# Side-chain substitutions in a minibinder against YceD

The binding site on the large ribosomal RNA subunit accumulation protein YceD from *Hylemonella gracilis* poses a problem of mixed chemistry. Exposed leucine, methionine and phenylalanine side chains lie among many carboxylates, a few arginines and loops with accessible backbone. A binder has to cover the nonpolar surface without stranding the polar groups around it.

Target sequence: MNAYHPRHLDVAAFAGAGAVLERDDAQADFERVLAETDGRGADRAVHWRAEGERQEDASGHARHWLHLRAETVLSLTCQRCLEPVDMPLAVERSFRFVSTEAQAEIEDEESQEDVLAISREFDLLALVEDELLMELPLAPTHENCPSQPSFTVADADFKEIAEDKPNPFAALAALRPGKGGKG

Starting binder, a 66-residue design with three helices: MIFLVFIFLRRIFRFYPRMSPRIRKKLEEKVEELIEKYPDDPEKLEAALRKLLRSVLKEIYRERGR

Predicted starting complex, target first:
């Protein structure tokens, strides 16, 4: 079934074995994702697949890979009418793991690849959740909004808020008194 | 442009529990720099912010991997 524990994954063993983990987990198991949906669709599936791969480079050094795919449909908030809208998400990314954190930092900066440090206790489910959050659409909207009364009120409030200029960095400015003070 | 930054900040808050104070400070300073760098180019700003968040995520994994 699963000889590998996705929250405590030995990445080198997983890649070395060419192993595969593929599961359907409920969106409710991903608390940060569920916060984006305000709890809607909590029982919808997140389908994900992780495949380990070991390669040898031209120098004979092992390269450890994790290939991740994840799919789900999130009930997000339409930025036009503020009613729910179903937005499909799909992730497909590969991560290369190297021996040390210092090496990972160097190689990540020098290549187009996503390079991480090897771990025996890697939290793959956190990676799935992080990658889904990274793929969230910037401004989800319906193609045709389902209600006009919410649209009218929401658009007026939305425009007023935007034109009223809440500083989206108010929290950052408050945490960073460098704008005139010493912290 | 303002909506882009607000949405990005909301997304960032989902990663804050995973960030050390060092990473949070670095991220916040870098976001301010990117907004100043791309005041009239929302496409470049979005791409830069996504790249920044990706880099921050990798730093999270590096710190936790120790």
């Amino acid at each position: 079934m699963n000889a590998y524990h996705p929250r405590h994954l030995d990445v080198a063993a997983f890649a070395g074995a060419g192993a595969v983990l593929e599961r359907d987990d409920a969106q409710a198991d991903f608390e940060r994702v569920l916060a984006e949906t305000d709890g809607r669709g909590a029982d919808r599936a997140v389908h994900w697949r992780a495949e380990g791969e070991r390669q040898e480079d031209a120098s004979g050094h092992a390269r450890h890979w994790l290939h991740l795919r994840a799919e789900t449909v999130l009930s997000l908030t339409c930025q036009r009418c503020l009613e729910p809208v179903d937005m499909p998400l799909a992730v497909e990314r590969s991560f290369r793991f190297v021996s040390t954190e210092a090496q990972a930092e160097i190689e990540d900066e020098e290549s187009q690849e996503d390079v991480l440090a090897i771990s025996r206790e890697f939290d793959l489910l956190a990676l799935v959740e992080d990658e889904l959050l990274m793929e969230l659409p910037l401004a989800p909207t319906h193609e045709n909004c389902p209600s006009q009364p919410s649209f009218t009120v929401a658009d007026a409030d939305f425009k007023e808020i935007a034109e009223d200029k809440p500083n989206p960095f108010a929290a950052l400015a408050a945490l960073r008194p460098g704008k005139g003070g010493k912290g | 442009m303002i909506f882009l930054v607000f949405i990005f900040l909301r997304r960032i808050f989902r990663f804050y529990p995973r960030m050390s104070p060092r990473i949070r400070k670095k991220l916040e300073e870098k976001v301010e720099e990117l907004i100043e760098k791309y005041p009239d180019d929302p496409e470049k700003l979005e791409a830069a912010l996504r790249k920044l968040l990706r880099s921050v995520l990798k730093e999270i994994y590096r710190e936790r991997g120790r």

All structures here are computed, and each binding outcome is a prediction drawn from a modeled interface, not a measurement. Every mutant carries one substitution in the binder and is compared with the running best, initially the starting design.

## R54A

The predicted effect of R54A, in helix 3, is strongly negative. Binder Arg54 forms a salt bridge with target Glu131 and lies against Met134 and Arg93, despite sharing the latter's charge. Alanine offers neither the charge nor the reach, and the mutant cannot be placed reliably on the target.

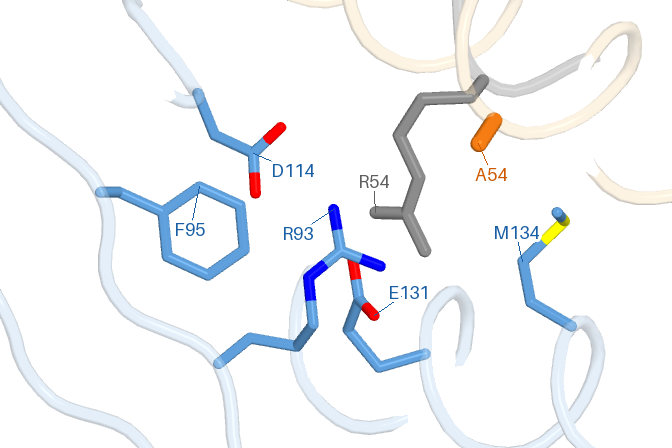
R54A beside target Arg93, Glu131 and Met134, with the old side chain gray, the new one orange and target residues blue, as in all close-ups. In every panel, a dashed line is a polar contact in that particular model; a bond that most other predictions lack is treated as absent in the text.

## I23M

I23M, in helix 2, has a large negative predicted effect. Binder Ile23 has no consistent contact with the target, yet methionine leaves the binding mode uncertain. Interface contacts do not explain this, although a flexible, unbranched side chain might disturb the binder's own packing.

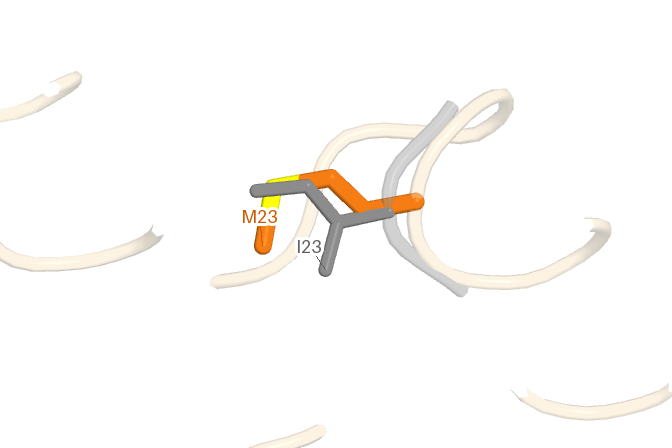
I23M, laid onto the earlier design's pose, with no target residue near enough to draw.

## R10E

For R10E, in helix 1, the predicted effect is neutral. Binder Arg10 only grazes target Glu36, and glutamate finds no stable partner. Elsewhere, binder Phe3 reaches target Ile161 and binder Arg62 gains a hydrogen bond to the backbone of target Val115. Tolerance of a charge reversal suggests that position 10 is peripheral. The substitution is not retained.

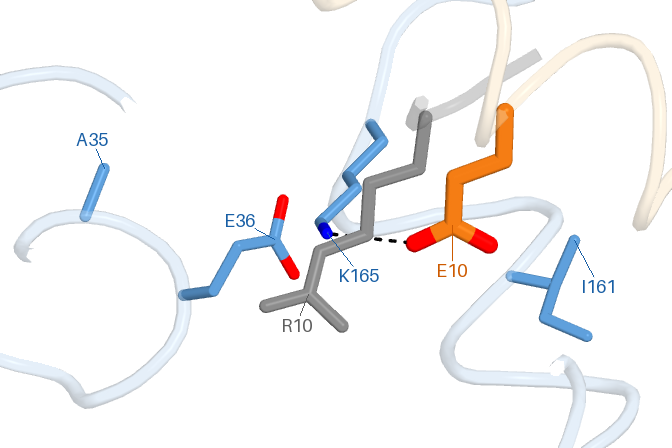
R10E with target Ala35, Glu36, Ile161 and Lys165.

## R18A

R18A, in helix 1, is negative in its predicted effect. Binder Arg18 forms a salt bridge with target Asp130 while sitting near the like-charged Arg32. Alanine loses the bridge and only brushes Arg32. The binder shifts, and its Arg64 takes over the pairing with Asp130, apparently without fully compensating.

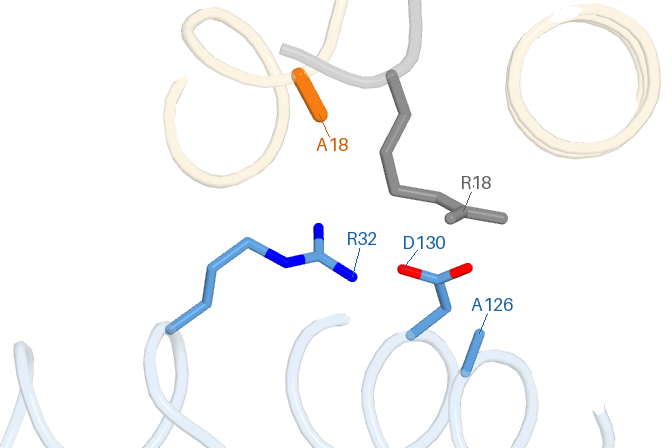
R18A with target Arg32, Ala126 and Asp130.

## F15W

With F15W, in helix 1, the predicted effect is sharply negative. Binder Phe15 rests against target Asp130, Leu133 and Met134, all on one helix. The tryptophan mutant yields no dependable binding mode, possibly because the larger indole does not fit the space that a phenyl ring fills.

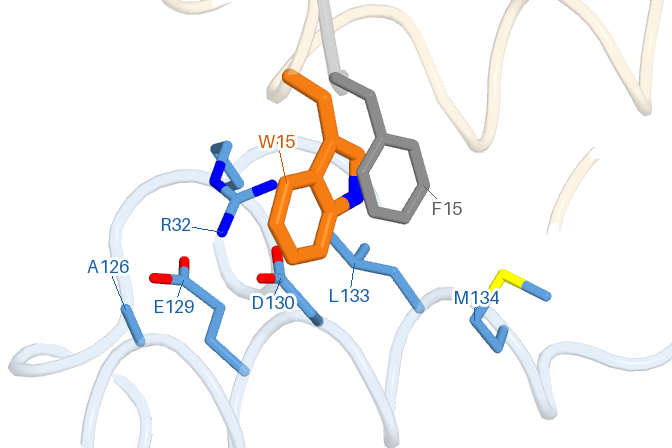
F15W, laid onto the earlier design's pose, with target residues including Asp130, Leu133 and Met134.

## F3L

The predicted effect of F3L, near the start of helix 1, is positive, and this mutant becomes the running best. Binder Phe3 contacts target Phe158, whereas leucine has no persistent partner in this model. Binder Arg62 gains the hydrogen bond to the target Val115 backbone, but that bond also appears in the neutral R10E mutant. The contacts therefore leave the gain unexplained, and suggest only that the aromatic pairing is dispensable.

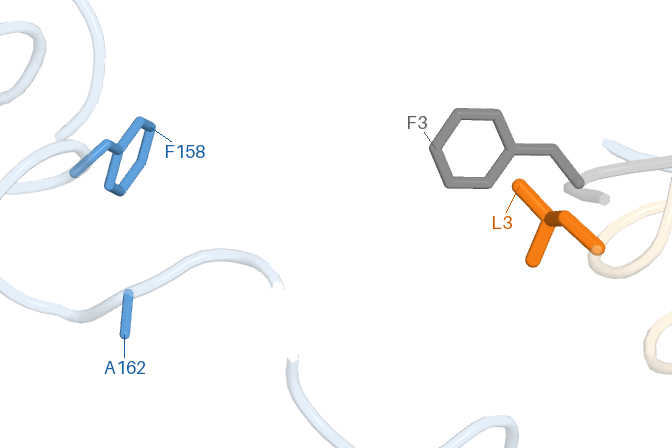
F3L with target Phe158 and Ala162.

## G65H

At the end of helix 3, G65H gives a negative predicted effect. Binder Gly65 lightly touches target Ala117, Ile118 and Ser119. Histidine keeps only a marginal contact with Ser119, and binder Arg62 no longer lies against target Asp108. The imidazole may be too bulky for a position so close to the target chain.

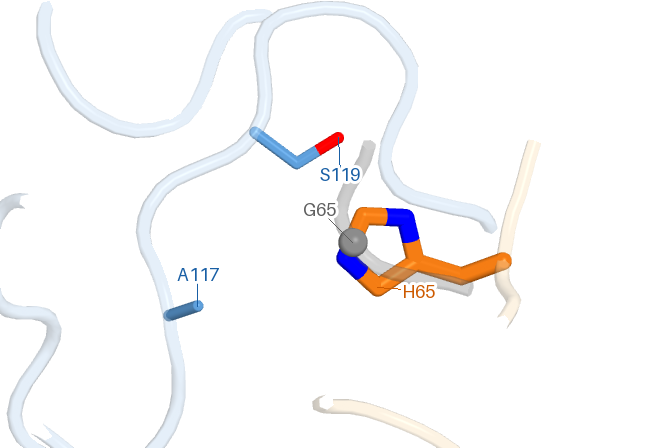
G65H with target Ala117 and Ser119, the old binder laid onto the new pose.

## R62K

R62K, also in helix 3, has a negative predicted effect. Binder Arg62 runs along target Glu101, Ala104, Glu105 and Asp108, forming a salt bridge with Asp108 and a hydrogen bond to the Val115 backbone. Lysine merely skims Val115 and Ala117. The binder moves, and its Lys58 loses target Asp108 and Leu116. Charge alone seems insufficient here, probably because the longer reach and broad guanidinium group of arginine let it serve a carboxylate and a backbone carbonyl together.

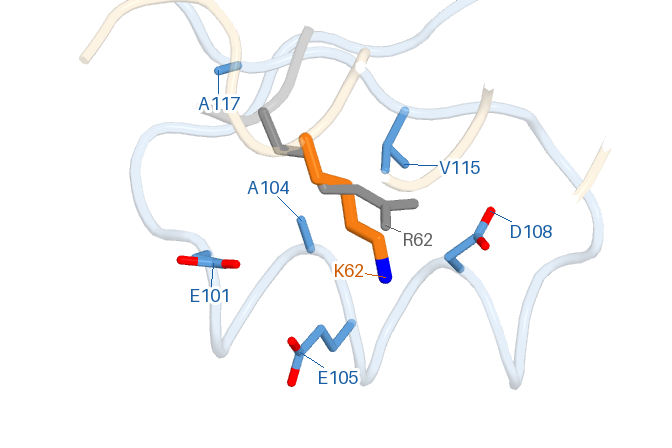
R62K with target Glu101, Ala104, Glu105, Asp108, Val115 and Ala117.

## F6Y

For F6Y, in helix 1, the predicted effect is negative. Binder Phe6 has only a faint contact with target Pro168, while tyrosine settles against Ile161 without gaining a hydrogen bond to the target. Farther away, binder Arg18 loses its packing against target Asp130, and binder Arg62 its bond to the target Val115 backbone. These losses may outweigh the new contact, though how the hydroxyl would cause them is unclear.

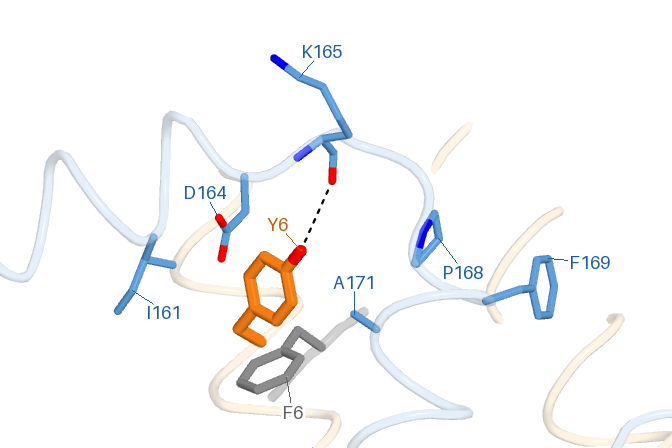
F6Y with target residues including Ile161, Pro168 and Phe169.

## R18K

A strongly negative predicted effect follows R18K. Binder Arg18 both lies against target Asp130 and pairs with its charge, whereas lysine holds no lasting target contact. The binder is displaced: its Arg11 loses target Leu136 and Pro137, and its Arg14 loses a backbone hydrogen bond with target Arg32. New contacts from binder Arg10 to target Leu138 and binder Arg14 to target Leu136 do not offset this. Together with R18A, the result suggests a need for arginine's geometry as well as its charge.

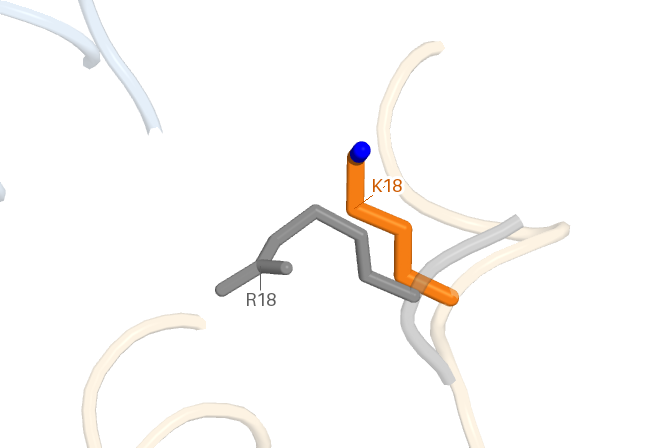
R18K, the old binder laid onto the new pose, with no target residue near enough to draw.

## L53N

The predicted effect of L53N, in helix 3, is severely negative. Binder Leu53 sits against target Met134, which binder Phe15 and Arg54 also contact. With asparagine, no trustworthy placement emerges. An amide is costly to bury without hydrogen-bond partners, and it probably disrupts the nonpolar cluster around the methionine.

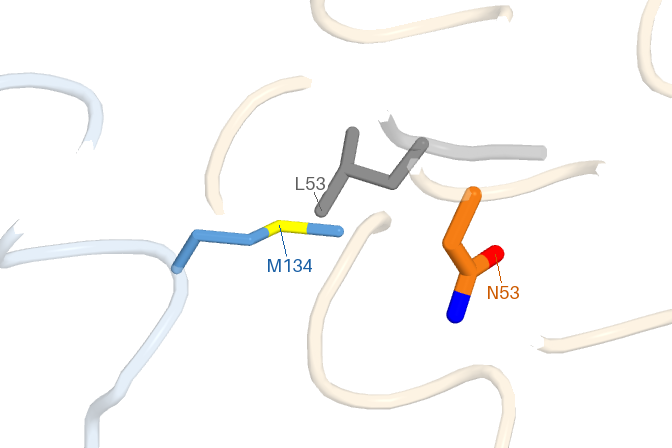
L53N with target Met134.

## E46I

E46I, in helix 3, has a positive predicted effect and joins F3L in the running best. Binder Glu46 places a carboxylate against the nonpolar target Leu138, which isoleucine touches only lightly. Elsewhere, binder Phe13 gains target Phe169 and binder Arg18 closes against target Arg32, while binder Arg62 loses its packing against target Asp108. Since the local contact does not tighten, the benefit may come from removing a charge from a hydrophobic patch.

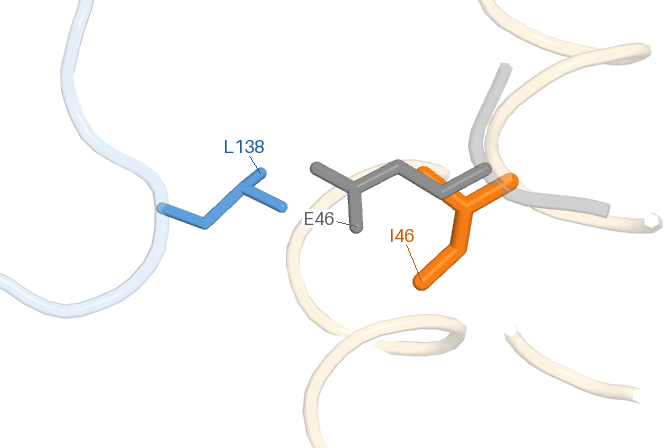
E46I with target Leu138.

## Y61R

For Y61R, in helix 3, the predicted effect is negative. Binder Tyr61 nestles among target Leu116, Phe122, Leu127 and Asp130, hydrogen-bonding to Asp130 and to the backbone of Ala126 and Leu127. Arginine retains contact with Phe122 and Leu127, forms a salt bridge with Asp130 and bonds to the Asp123 backbone, but gives up Leu116 and the original backbone bonds. As the binder shifts, its Phe15 loses target Asp130 and its Arg14 loses the backbone bond with target Arg32. Even with another salt bridge, from binder Arg62 to target Glu105, ionic contacts appear not to replace the fit of the phenol ring.

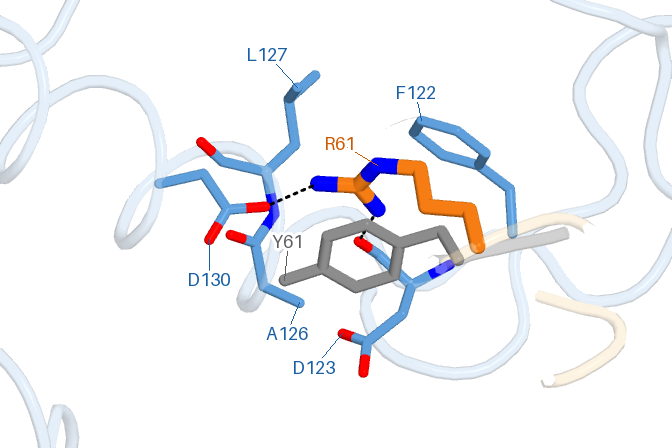
Y61R with target Phe122, Asp123, Ala126, Leu127 and Asp130, the old binder laid onto the new pose.

## G65A

With G65A the predicted effect is positive, and the substitution is carried forward alongside F3L and E46I. In the preceding design, the backbone of binder Gly65 hydrogen-bonds to target Ser119, whereas alanine instead rests against Ala117. Binder Arg62 gains target Leu116 and binder Arg66 gains target Glu101, although binder Leu9 and Phe13 lose target Phe169 and binder Glu28 loses target Leu172. A methyl group plausibly fills a gap too small for histidine, and alanine also favors a helix more than glycine does.

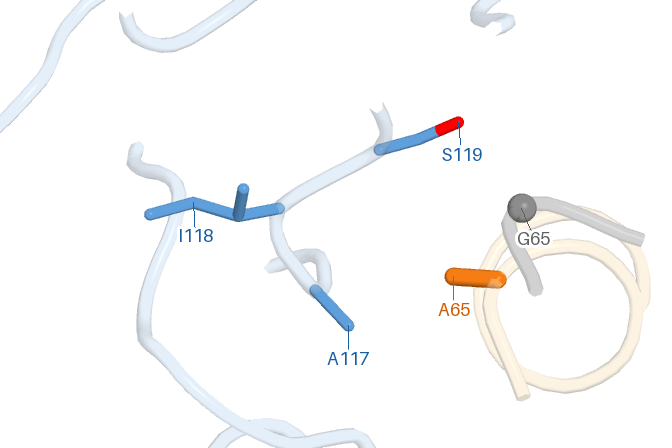
G65A with target Ala117, Ile118 and Ser119.

## I7L

I7L, in helix 1, has a negligible predicted effect and is not retained. Either side chain at binder position 7 lies against target Leu138, and binder Arg11 adds a hydrogen bond to the target Met134 backbone with no evident benefit. This contact seems indifferent to where the side chain branches.

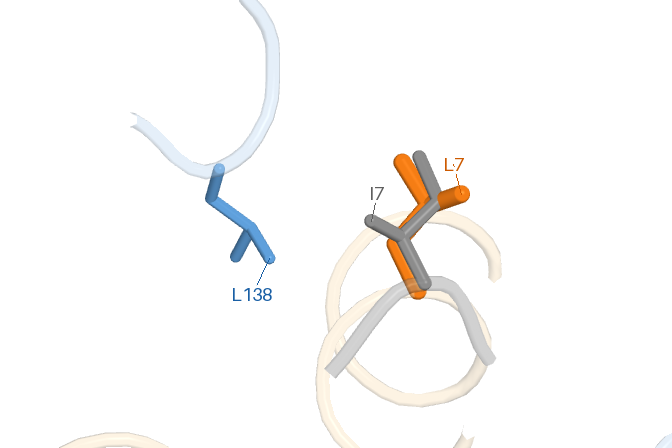
I7L with target Leu138.

## R18Y

The predicted effect of R18Y is strongly negative. Binder Arg18 lies against target Arg32 and forms its salt bridge with Asp130, while tyrosine loses the bridge and only grazes Arg32. In the shifted complex, binder Leu57 gains target Met134, but binder Phe15 loses both Met134 and Asp130, and binder Arg14 loses its backbone bond with target Arg32. Alanine, lysine and tyrosine all lose the Asp130 bridge at this position and all move the binder, which suggests that the bridge helps fix its orientation.

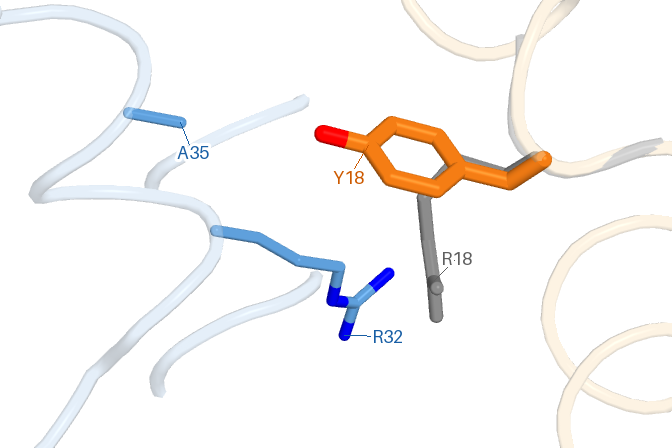
R18Y with target Arg32 and Ala35, the old binder laid onto the new pose.

## Y61R

Repeated with Ala65 now present, Y61R has a large negative predicted effect. Arginine again pairs with target Asp130, but this time abandons tyrosine's pocket among Leu116, Phe122 and Leu127 and lies against Ala126 and the like-charged Arg32. The repositioned binder forms salt bridges from its Lys30 to target Glu109 and from its Lys51 to target Asp108. Meanwhile, binder Phe8 loses target Leu138, and binder Arg11 and Arg14 lose their hydrogen bonds with target Pro137 and Arg32. In both backgrounds, new salt bridges seem a poor exchange for tyrosine's combined packing and hydrogen bonding.

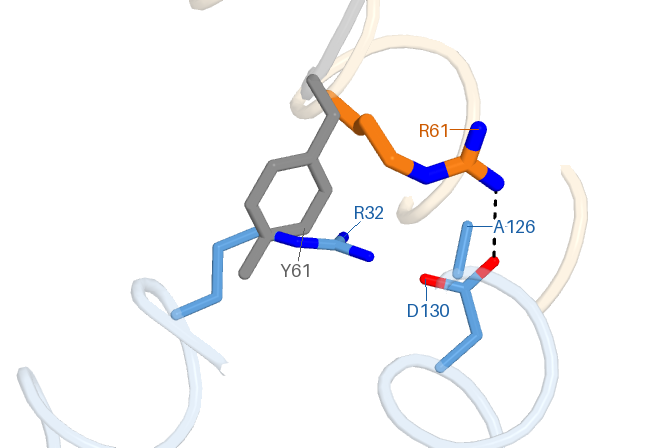
Y61R with target Arg32, Ala126 and Asp130, the old binder laid onto the new pose.

## R54M

R54M is strongly negative in its predicted effect. Methionine preserves binder Arg54's contact with target Met134 but loses the packing against Arg93 and the salt bridge with Glu131. Binder Arg62 also loses target Val115 and Leu116. Neither alanine nor methionine replaces arginine, so the Glu131 pairing probably matters more than any repulsion from Arg93.

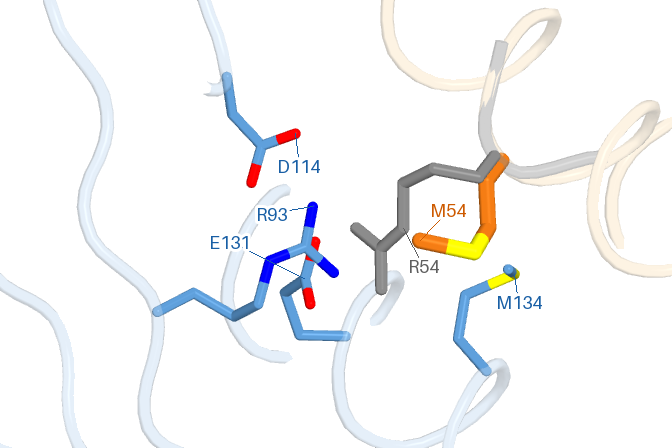
R54M with target Arg93, Asp114, Glu131 and Met134.

## The final design

The best design overall combines F3L, E46I and G65A. Its predicted binding is far better than that of the starting design, and its interface is modeled with confidence.

Final sequence: MILLVFIFLRRIFRFYPRMSPRIRKKLEEKVEELIEKYPDDPEKLIAALRKLLRSVLKEIYRERAR

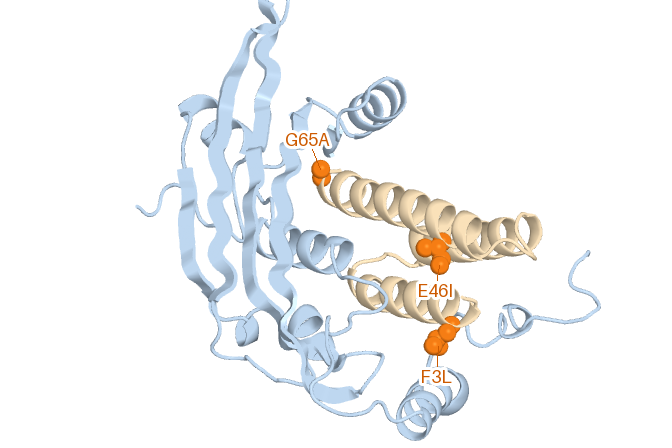
The final complex, with the target pale blue, the binder pale orange and the side chains that differ from the start as orange spheres.

## What the predictions favor at this site

The predictions favor an interface centered on the target helix that includes Ala126 through Met134. Binder position 18 prefers arginine to pair with target Asp130, and position 54 prefers arginine to pair with target Glu131. Phenylalanine at binder position 15 and leucine at 53 cover target Met134. Tyrosine at binder position 61 fills the pocket formed by target Leu116, Phe122 and Leu127 while making hydrogen bonds, and arginine at 62 links target Asp108 to the Val115 backbone. Binder Arg11, Arg14 and Lys58 also make polar contacts in the final model, but their substitution is untested.

The predicted gains come at the edges: leucine at binder position 3, isoleucine in place of glutamate at 46 near target Leu138, and a small methyl group at 65 against target Ala117. Position 7 accepts either isoleucine or leucine, and position 10 tolerates either charge.

The models disfavor lysine as a stand-in for arginine at binder positions 18 and 62, and uncharged replacements at 18 and 54. They also argue against bulky rings such as tryptophan at 15 or histidine at 65, a polar amide at 53, an added hydroxyl at 6, and arginine in place of the ring at 61. Methionine at 23 is disfavored as well, a reminder that a position without target contacts is not necessarily free to change.